Shaping a nanobody against a bacterial thioredoxin domain

A protein surface that mixes greasy and charged side chains poses an awkward chemical problem. Covering the greasy parts pushes water away, but any polar group buried along with them needs a new partner. Here a 115-residue nanobody faces that problem on a bacterial thioredoxin domain-containing protein.

The target sequence: MNAPYETAQPSRAELDALRGPTLVEFGTNWCGICKAAQPLIGEALAEAPTLRHLKVEDGSGRPLGRSFGVKLWPTLIFLRDGREIARLVRPDSAAAIRDQLAQLGGGAA

The starting nanobody: QLQLVESGGGLVQAGGSMRLSCAASRNIIDYVMGWHRQAPGKQRELVAKIYRSETTFADSVKGRFTISRDNTKNTVYLQMNSLKVEDTAVYYCAANGPDRPDDYWGQGTQVTVSS

The two are predicted to dock like this:
């Protein structure tokens, strides 16, 4: 299942206040590289069905992506308790994403 | 670097029409082109954007504004119909690539809608 990138976006402060693991994915619905990554992301996330996954549209005048310094789409930001612990830029395998999900944590470690 | 220059703004009566142009310094076929506006004391907001043949509009302008482009002239147009006083703002042309968030902006053109 490939939900669209949402035009509605949380503030940076709202993300910083989140608890537990969160994946924030920046991109656009028009981006060919983003579209190509969706099967890989979907495959990896099938093994983490309870993970908070926020798909945020980025582009001109979009402050959240700017606050993370996003320079290429798609960019996956792995947050734990509001802190970025890793990112993947233009992932090209489900395995790379699964490795980061494993490190992001399957619970309280 | 992509340079953007807006033109076509001015004074218009409510209910009237106006067409804005945005001339780009090079080919725009692979860019997401858009128009934003900023009224005095308000945040800049998206008005419309276009990528290839696909368009998006702010709810406040749907049905009244259209956006188009002429790739042979590297130009994007915003056709504004049924103008309202609340459409008064500085209108900015903006661009980003389809696969990255590069922000290019024009200097803006004033649109004033009088009652």
């Amino acid at each position: 299942m490939n939900a669209p990138y949402e035009t509605a976006q949380p503030s940076r402060a709202e993300l910083d206040a989140l608890r537990g693991p969160t994946l924030v994915e920046f991109g656009t619905n028009w981006c060919g590289i983003c579209k190509a990554a969706q099967p890989l992301i979907g495959e990896a996330l099938a093994e983490a069905p309870t993970l908070r996954h926020l798909k945020v549209e980025d582009g001109s005048g979009r402050p959240l992506g700017r606050s993370f310094g996003v320079k290429l789409w798609p960019t996956l930001i792995f947050l734990r308790d509001g802190r970025e612990i890793a990112r993947l830029v233009r992932p090209d395998s489900a395995a790379a994403i699964r490795d980061q999900l494993a490190q992001l944590g399957g619970g309280a470690a | 670097q992509l340079q953007l220059v807006e033109s076509g703004g001015g004074l218009v009566q409510a209910g009237g029409s106006m067409r804005l142009s945005c001339a780009a310094s090079r080919n725009i076929i692979d860019y997401v082109m858009g128009w934003h506006r900023q009224a005095p004391g308000k945040q800049r907001e998206l008005v419309a954007k276009i990528y290839r043949s696909e368009t998006t509009f702010a709810d406040s302008v749907k049905g009244r504004f259209t956006i188009s482009r002429d790739n042979t002239k590297n130009t994007v147009y915003l056709q504004m119909n049924s103008l309202k006083v609340e459409d008064t703002a500085v209108y900015y042309c903006a661009a980003n690539g389809p696969d990255r968030p590069d922000d290019y902006w024009g200097q803006g053109t004033q649109v004033t809608v009088s009652s």

Nothing here is measured in a lab: every structure and every outcome is computed. Each round makes substitutions in the baseline, meaning the best design so far, and is compared with it. Residues are numbered sequentially along each chain, not by an antibody scheme, and CDR1, CDR2 and CDR3 are the nanobody's binding loops.

Round 1. Ala95→Ser and Asp102→Glu both fall in CDR3, and by the model's reckoning the variant is about as good a binder as the baseline. One adds a hydroxyl and the other lengthens an acidic side chain. Neither design can be placed reliably on the target, so there are no contacts to compare, and the starting design stays.

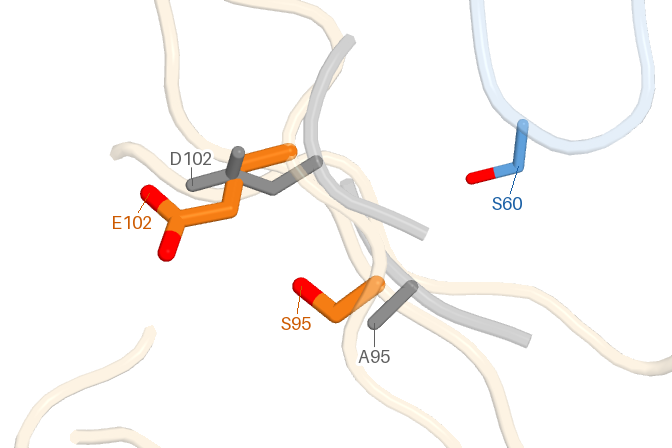
Ala95→Ser and Asp102→Glu are shown with target Ser60, with old side chains in gray, new ones in orange and the target's residues in blue. Each close-up shows one of several predicted models, with close polar atoms joined by dashes; a bond that most other predictions lack is treated as absent in the text.

Round 2. Next is Glu54→Leu in CDR2, and relative to the baseline, predicted binding deteriorates. A negative charge gives way to a branched hydrocarbon, but the nanobody's position is uncertain before and after, so no particular contact explains the loss.

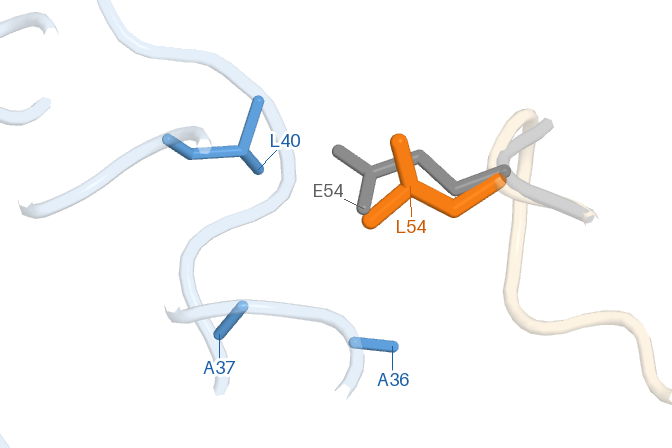
Glu54→Leu is shown near target Ala36, Ala37 and Leu40, with the old binder laid onto the new pose.

Round 3. With Glu54→Ser in CDR2 and Pro101→Ala in CDR3, modelled binding comes out weaker than for the baseline. The first removes a charge and the second frees the backbone from proline's ring. There is still no dependable complex to inspect, and either could be responsible.

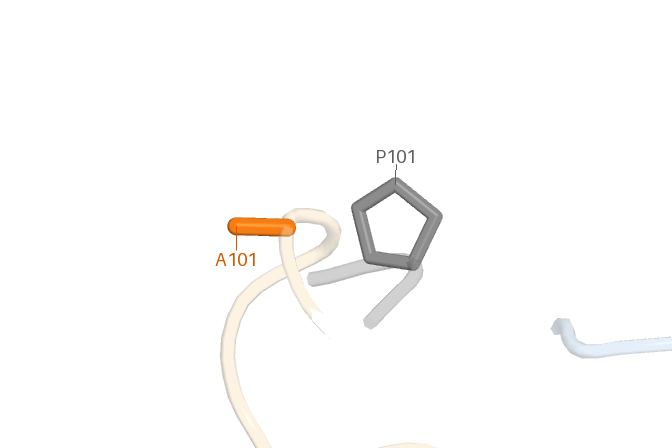
Pro101→Ala is shown with the old binder laid onto the new pose and no target residue close enough to draw.

Round 4. Judged against the baseline, Glu54→Val in CDR2 with Asp103→Gln in CDR3 confers diminished predicted binding. Two negative charges go, and the placement remains unresolved. All three variants lacking the nanobody's Glu54 fare worse, which suggests that glutamate is useful there, although only the leucine variant tests that position alone.

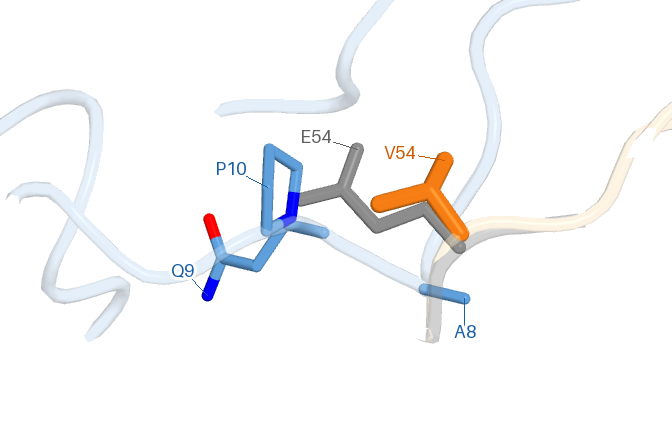
Glu54→Val is shown near target Ala8, Gln9 and Pro10, with the old binder laid onto the new pose.

Round 5. The CDR3 pair Gly97→Leu and Pro98→Val, assessed against the target, gives a large gain in predicted affinity. The nanobody now takes up a well-defined position, with its Val98 resting against target Trp30 and its Leu97 just grazing target Trp73. Hydrocarbon side chains suit these broad aromatic rings. Replacing flexible glycine and constrained proline also changes the shapes open to the loop, which may matter as much as the contacts. Both substitutions enter the baseline.

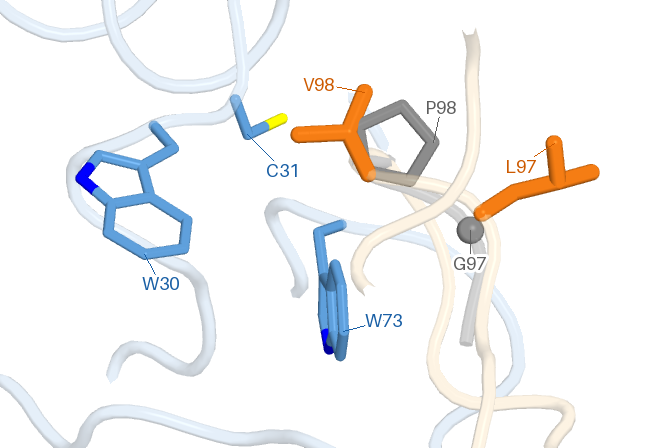
Gly97→Leu and Pro98→Val are shown with target Trp30, Cys31 and Trp73.

Round 6. Binding is next assessed for Asp103→Asn in CDR3, and the variant is predicted to bind far less strongly than the baseline. The aspartate sits against target Ser60 and hydrogen-bonds to the backbone of target Gly61. With asparagine, the complex is no longer well defined. The two side chains are nearly the same size, so charge or hydrogen-bonding pattern is the likely difference.

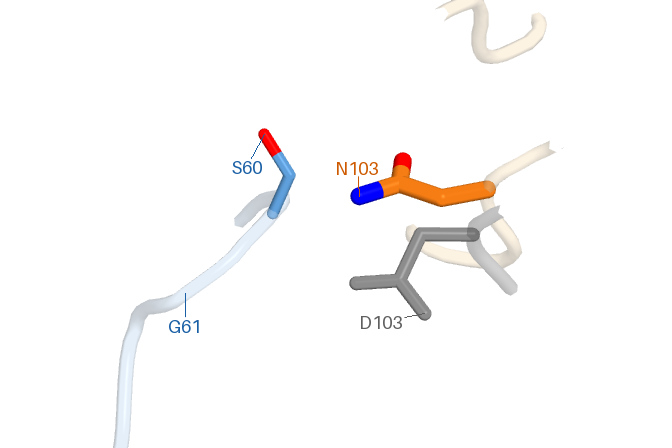
Asp103→Asn is shown with target Ser60 and Gly61.

Round 7. With Thr55→Trp in CDR2 and Asp99→Lys in CDR3, the model reckons the variant a far weaker binder than the baseline. The nanobody's Thr55 only brushes target Trp30. Its Asp99, however, makes backbone hydrogen bonds to target Trp73 and Arg90, plus a salt bridge to that arginine. The variant has no reliable placement. Lysine would put a positive charge beside another, a plausible cause, though the bulky tryptophan may contribute.

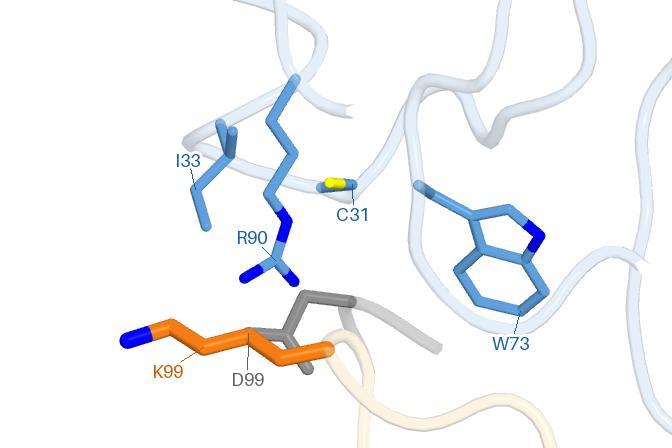
Asp99→Lys is shown with target Cys31, Ile33, Trp73 and Arg90, with the variant laid onto the earlier design's pose.

Round 8. For Thr56→Arg in CDR2, predicted binding improves relative to the baseline. Threonine hardly reaches target Trp30, whereas arginine lies against it and forms a salt bridge with target Glu57. A long side chain with a positive tip appears well suited to an aromatic ring with an acid nearby. Elsewhere, the nanobody's Asp103 loses its hydrogen bond to target Gly61, so that bond alone probably does not explain round 6. Arg56 is carried forward.

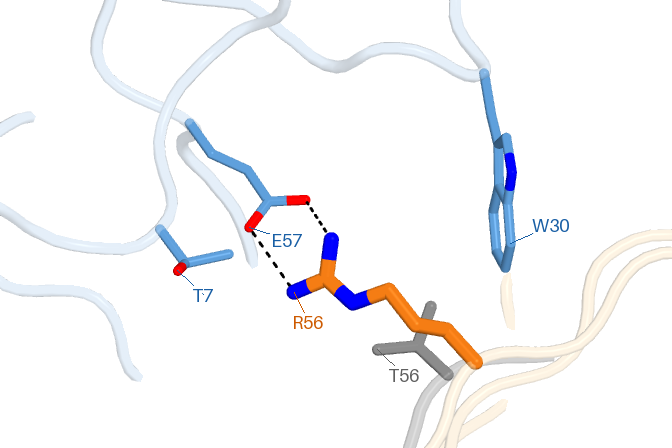
Thr56→Arg is shown with target Thr7, Trp30 and Glu57.

Round 9. With Val98→Ile and Arg100→Leu in CDR3, computed binding comes out far weaker than for the baseline. Before the change, Val98 meets target Trp30, and Arg100 leans on target Leu72 while lying close to the like charge of target Arg90. Afterwards the nanobody has no settled position. Any relief from charge repulsion seems to be outweighed, whether by isoleucine's extra bulk or by the loss of arginine's packing.

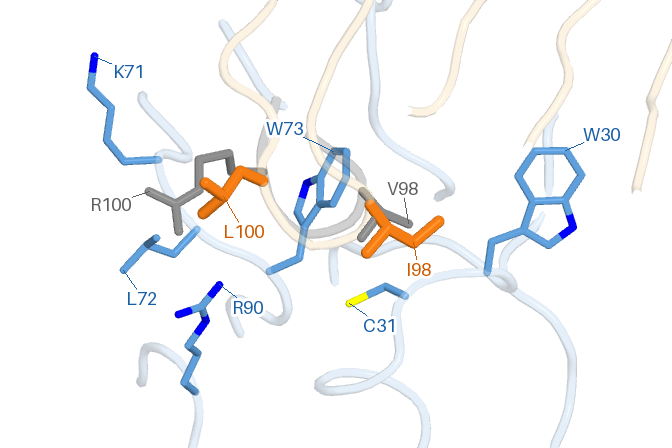
Val98→Ile and Arg100→Leu are shown with target Trp30, Cys31, Lys71, Leu72, Trp73 and Arg90.

Round 10. Judged against the baseline, Val98→Pro, which restores the starting residue, confers diminished binding in the model. Valine's firm contact with target Trp30 becomes a set of glancing ones with target Thr28, Trp30, Cys31 and Trp73. This isolates a benefit from valine, probably through closer packing or a more suitable loop shape. The baseline keeps Val98.

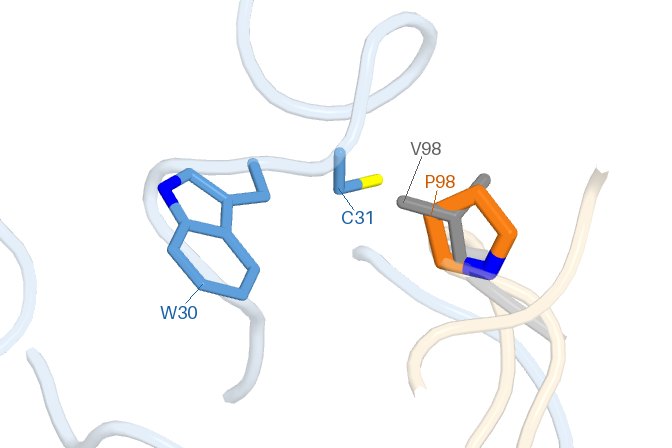
Val98→Pro is shown with target Trp30 and Cys31.

Round 11. The variant carrying Val32→Trp in CDR1 and Asn96→Tyr in CDR3 shows a large loss in predicted affinity. In the baseline, Val32 nestles against target Trp30 and Asn96 hydrogen-bonds to target Ser60. The variant yields no trustworthy complex. Two large rings may crowd places where smaller residues already reach the target, but their effects cannot be separated.

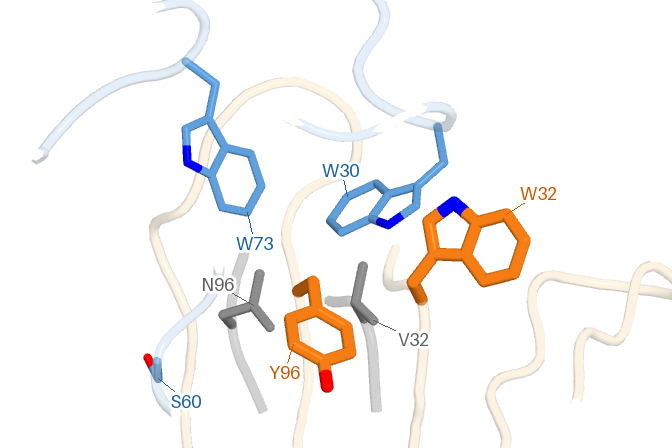
Val32→Trp and Asn96→Tyr are shown with target Trp30, Ser60 and Trp73.

Round 12. When Lys49→Arg in CDR2 and Asn96→Val in CDR3 are assessed together, the variant is expected to bind far less strongly than the baseline. The nanobody's Lys49 lies against target Trp30 and forms a salt bridge with target Glu57. Arginine keeps the charge but has a broader tip, while valine cannot make asparagine's side-chain hydrogen bonds and so may forfeit the link to target Ser60. Either could explain why the placement becomes uncertain.

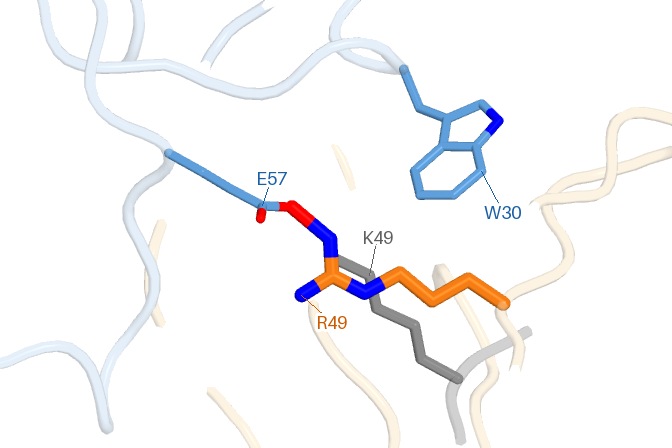
Lys49→Arg is shown with target Trp30 and Glu57.

Round 13. Ala95→Phe and Arg100→Phe, both in CDR3, make a far weaker binder than the baseline by the model's reckoning. Ala95 only skims target Ser60 and may have little room for a ring, while the other substitution replaces the arginine that meets target Leu72. No dependable complex results. Both variants with a hydrophobic residue at nanobody position 100 fare badly, though each carries a second change.

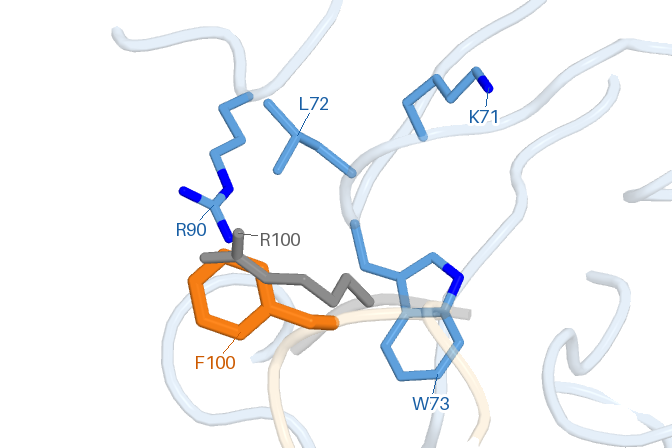
Arg100→Phe is shown with target Lys71, Leu72, Trp73 and Arg90.

Round 14. For Asp99→Ile alone in CDR3, predicted binding deteriorates sharply relative to the baseline. Isoleucine cannot form the salt bridge with target Arg90, and its branched shape may disturb the backbone hydrogen bonds to target Trp73 and Arg90. The nanobody loses its defined position, and this time the effect belongs to position 99 alone.

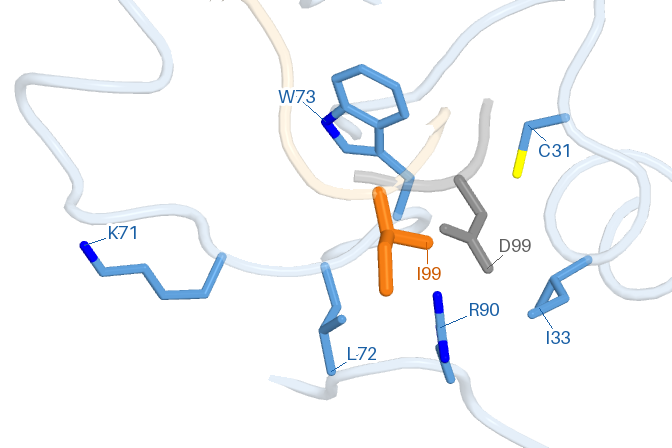
Asp99→Ile is shown with target Cys31, Ile33, Lys71, Leu72, Trp73 and Arg90, with the variant laid onto the earlier design's pose.

Round 15. With Lys49→His in CDR2 and Asp99→Ala in CDR3, modelled binding comes out far weaker than for the baseline. Histidine is shorter than lysine and mostly uncharged, and alanine has no acidic group. The variant thus lacks the charges these positions offer to target Glu57 and Arg90, a likely reason that it cannot be placed with confidence.

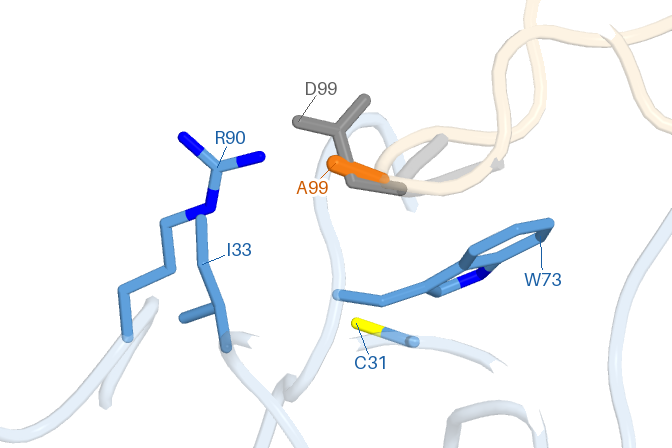
Asp99→Ala is shown with target Cys31, Ile33, Trp73 and Arg90.

Round 16. Judged against the baseline, Ile50→Val in CDR2 with Asp102→Glu in CDR3 confers improved predicted binding. Nanobody residue 50 only grazes target Trp30 in either form, and residue 102 makes no consistent target contact, so their contacts do not explain the gain. Asp102→Glu also appears in round 1, but in a different setting, and neither substitution can take sole credit. Both join the baseline.

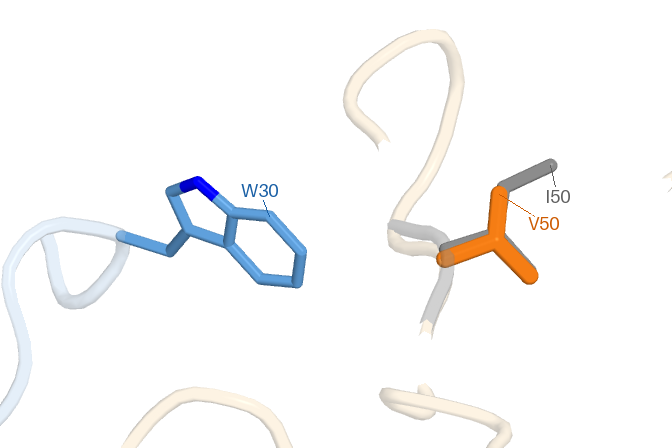
Ile50→Val is shown with target Trp30.

Round 17. The variant with Val32→Ile in CDR1 and Asp99→Asn in CDR3 shows a large loss in computed affinity. In this baseline, Val32 contacts target Trp30, and Asp99 rests on target Ile33 while keeping its bonds to target Trp73 and Arg90. The variant has no clear placement. Asparagine preserves aspartate's size but not its charge, which again points to the salt bridge, although the larger residue at position 32 may share the blame.

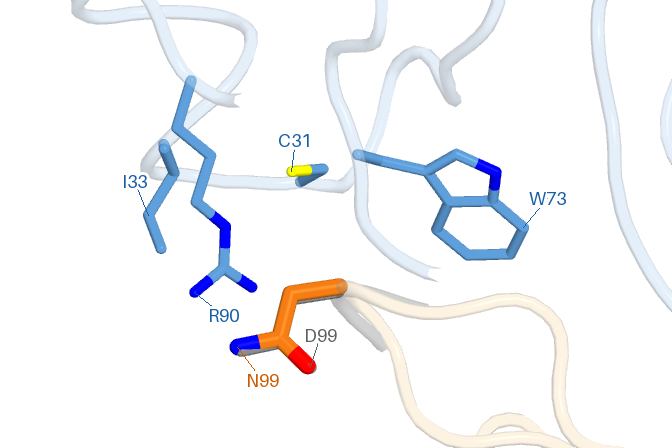
Asp99→Asn is shown with target Cys31, Ile33, Trp73 and Arg90.

The best design of the series is the one from round 16, carrying Ile50→Val, Thr56→Arg, Gly97→Leu, Pro98→Val and Asp102→Glu. It is predicted to bind far better than the start, and its interface is modelled with confidence.

Its sequence: QLQLVESGGGLVQAGGSMRLSCAASRNIIDYVMGWHRQAPGKQRELVAKVYRSETRFADSVKGRFTISRDNTKNTVYLQMNSLKVEDTAVYYCAANLVDRPEDYWGQGTQVTVSS

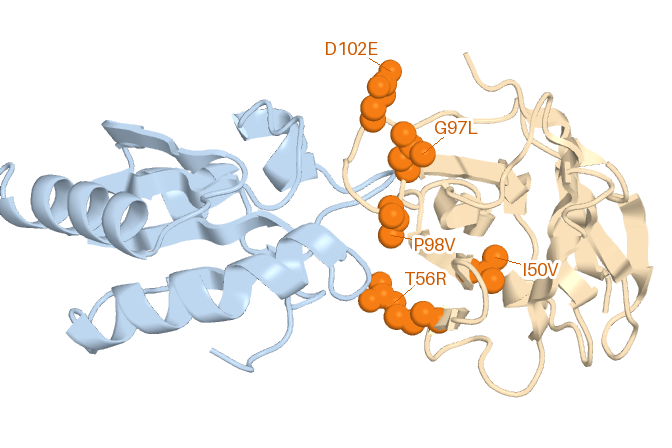
The whole final complex is shown with the target in pale blue, the binder in pale orange and the side chains that differ from the start as orange spheres.

The predictions favor a binder that surrounds target Trp30 and supplies partners for the site's charges. The nanobody's Val32, Lys49, Tyr51, Glu54 and Val98 all press against that tryptophan, with valine preferred to proline at 98. Long, positive side chains at 49 and 56 pair with target Glu57. An aspartate at 99 pairs with target Arg90, while its backbone bonds to that of target Trp73.

Around this core, the nanobody's Arg100 meets target Leu72, and its Pro101 fits against target Arg66, Val70, Lys71 and Trp73. Target Ser60 hydrogen-bonds with the nanobody's Asn96 and is covered by its Asp103 and framework residues His36 and Trp105.

The predictions argue most directly against replacing the nanobody's Asp99 or neutralizing its Asp103. Less certainly, because the evidence comes from paired substitutions, they discourage extra bulk at 32, 95 and 98, replacing Lys49 or Asn96, and a hydrophobic residue at 100. They favor close matches of size and charge at this site, where even a conservative substitution can be costly.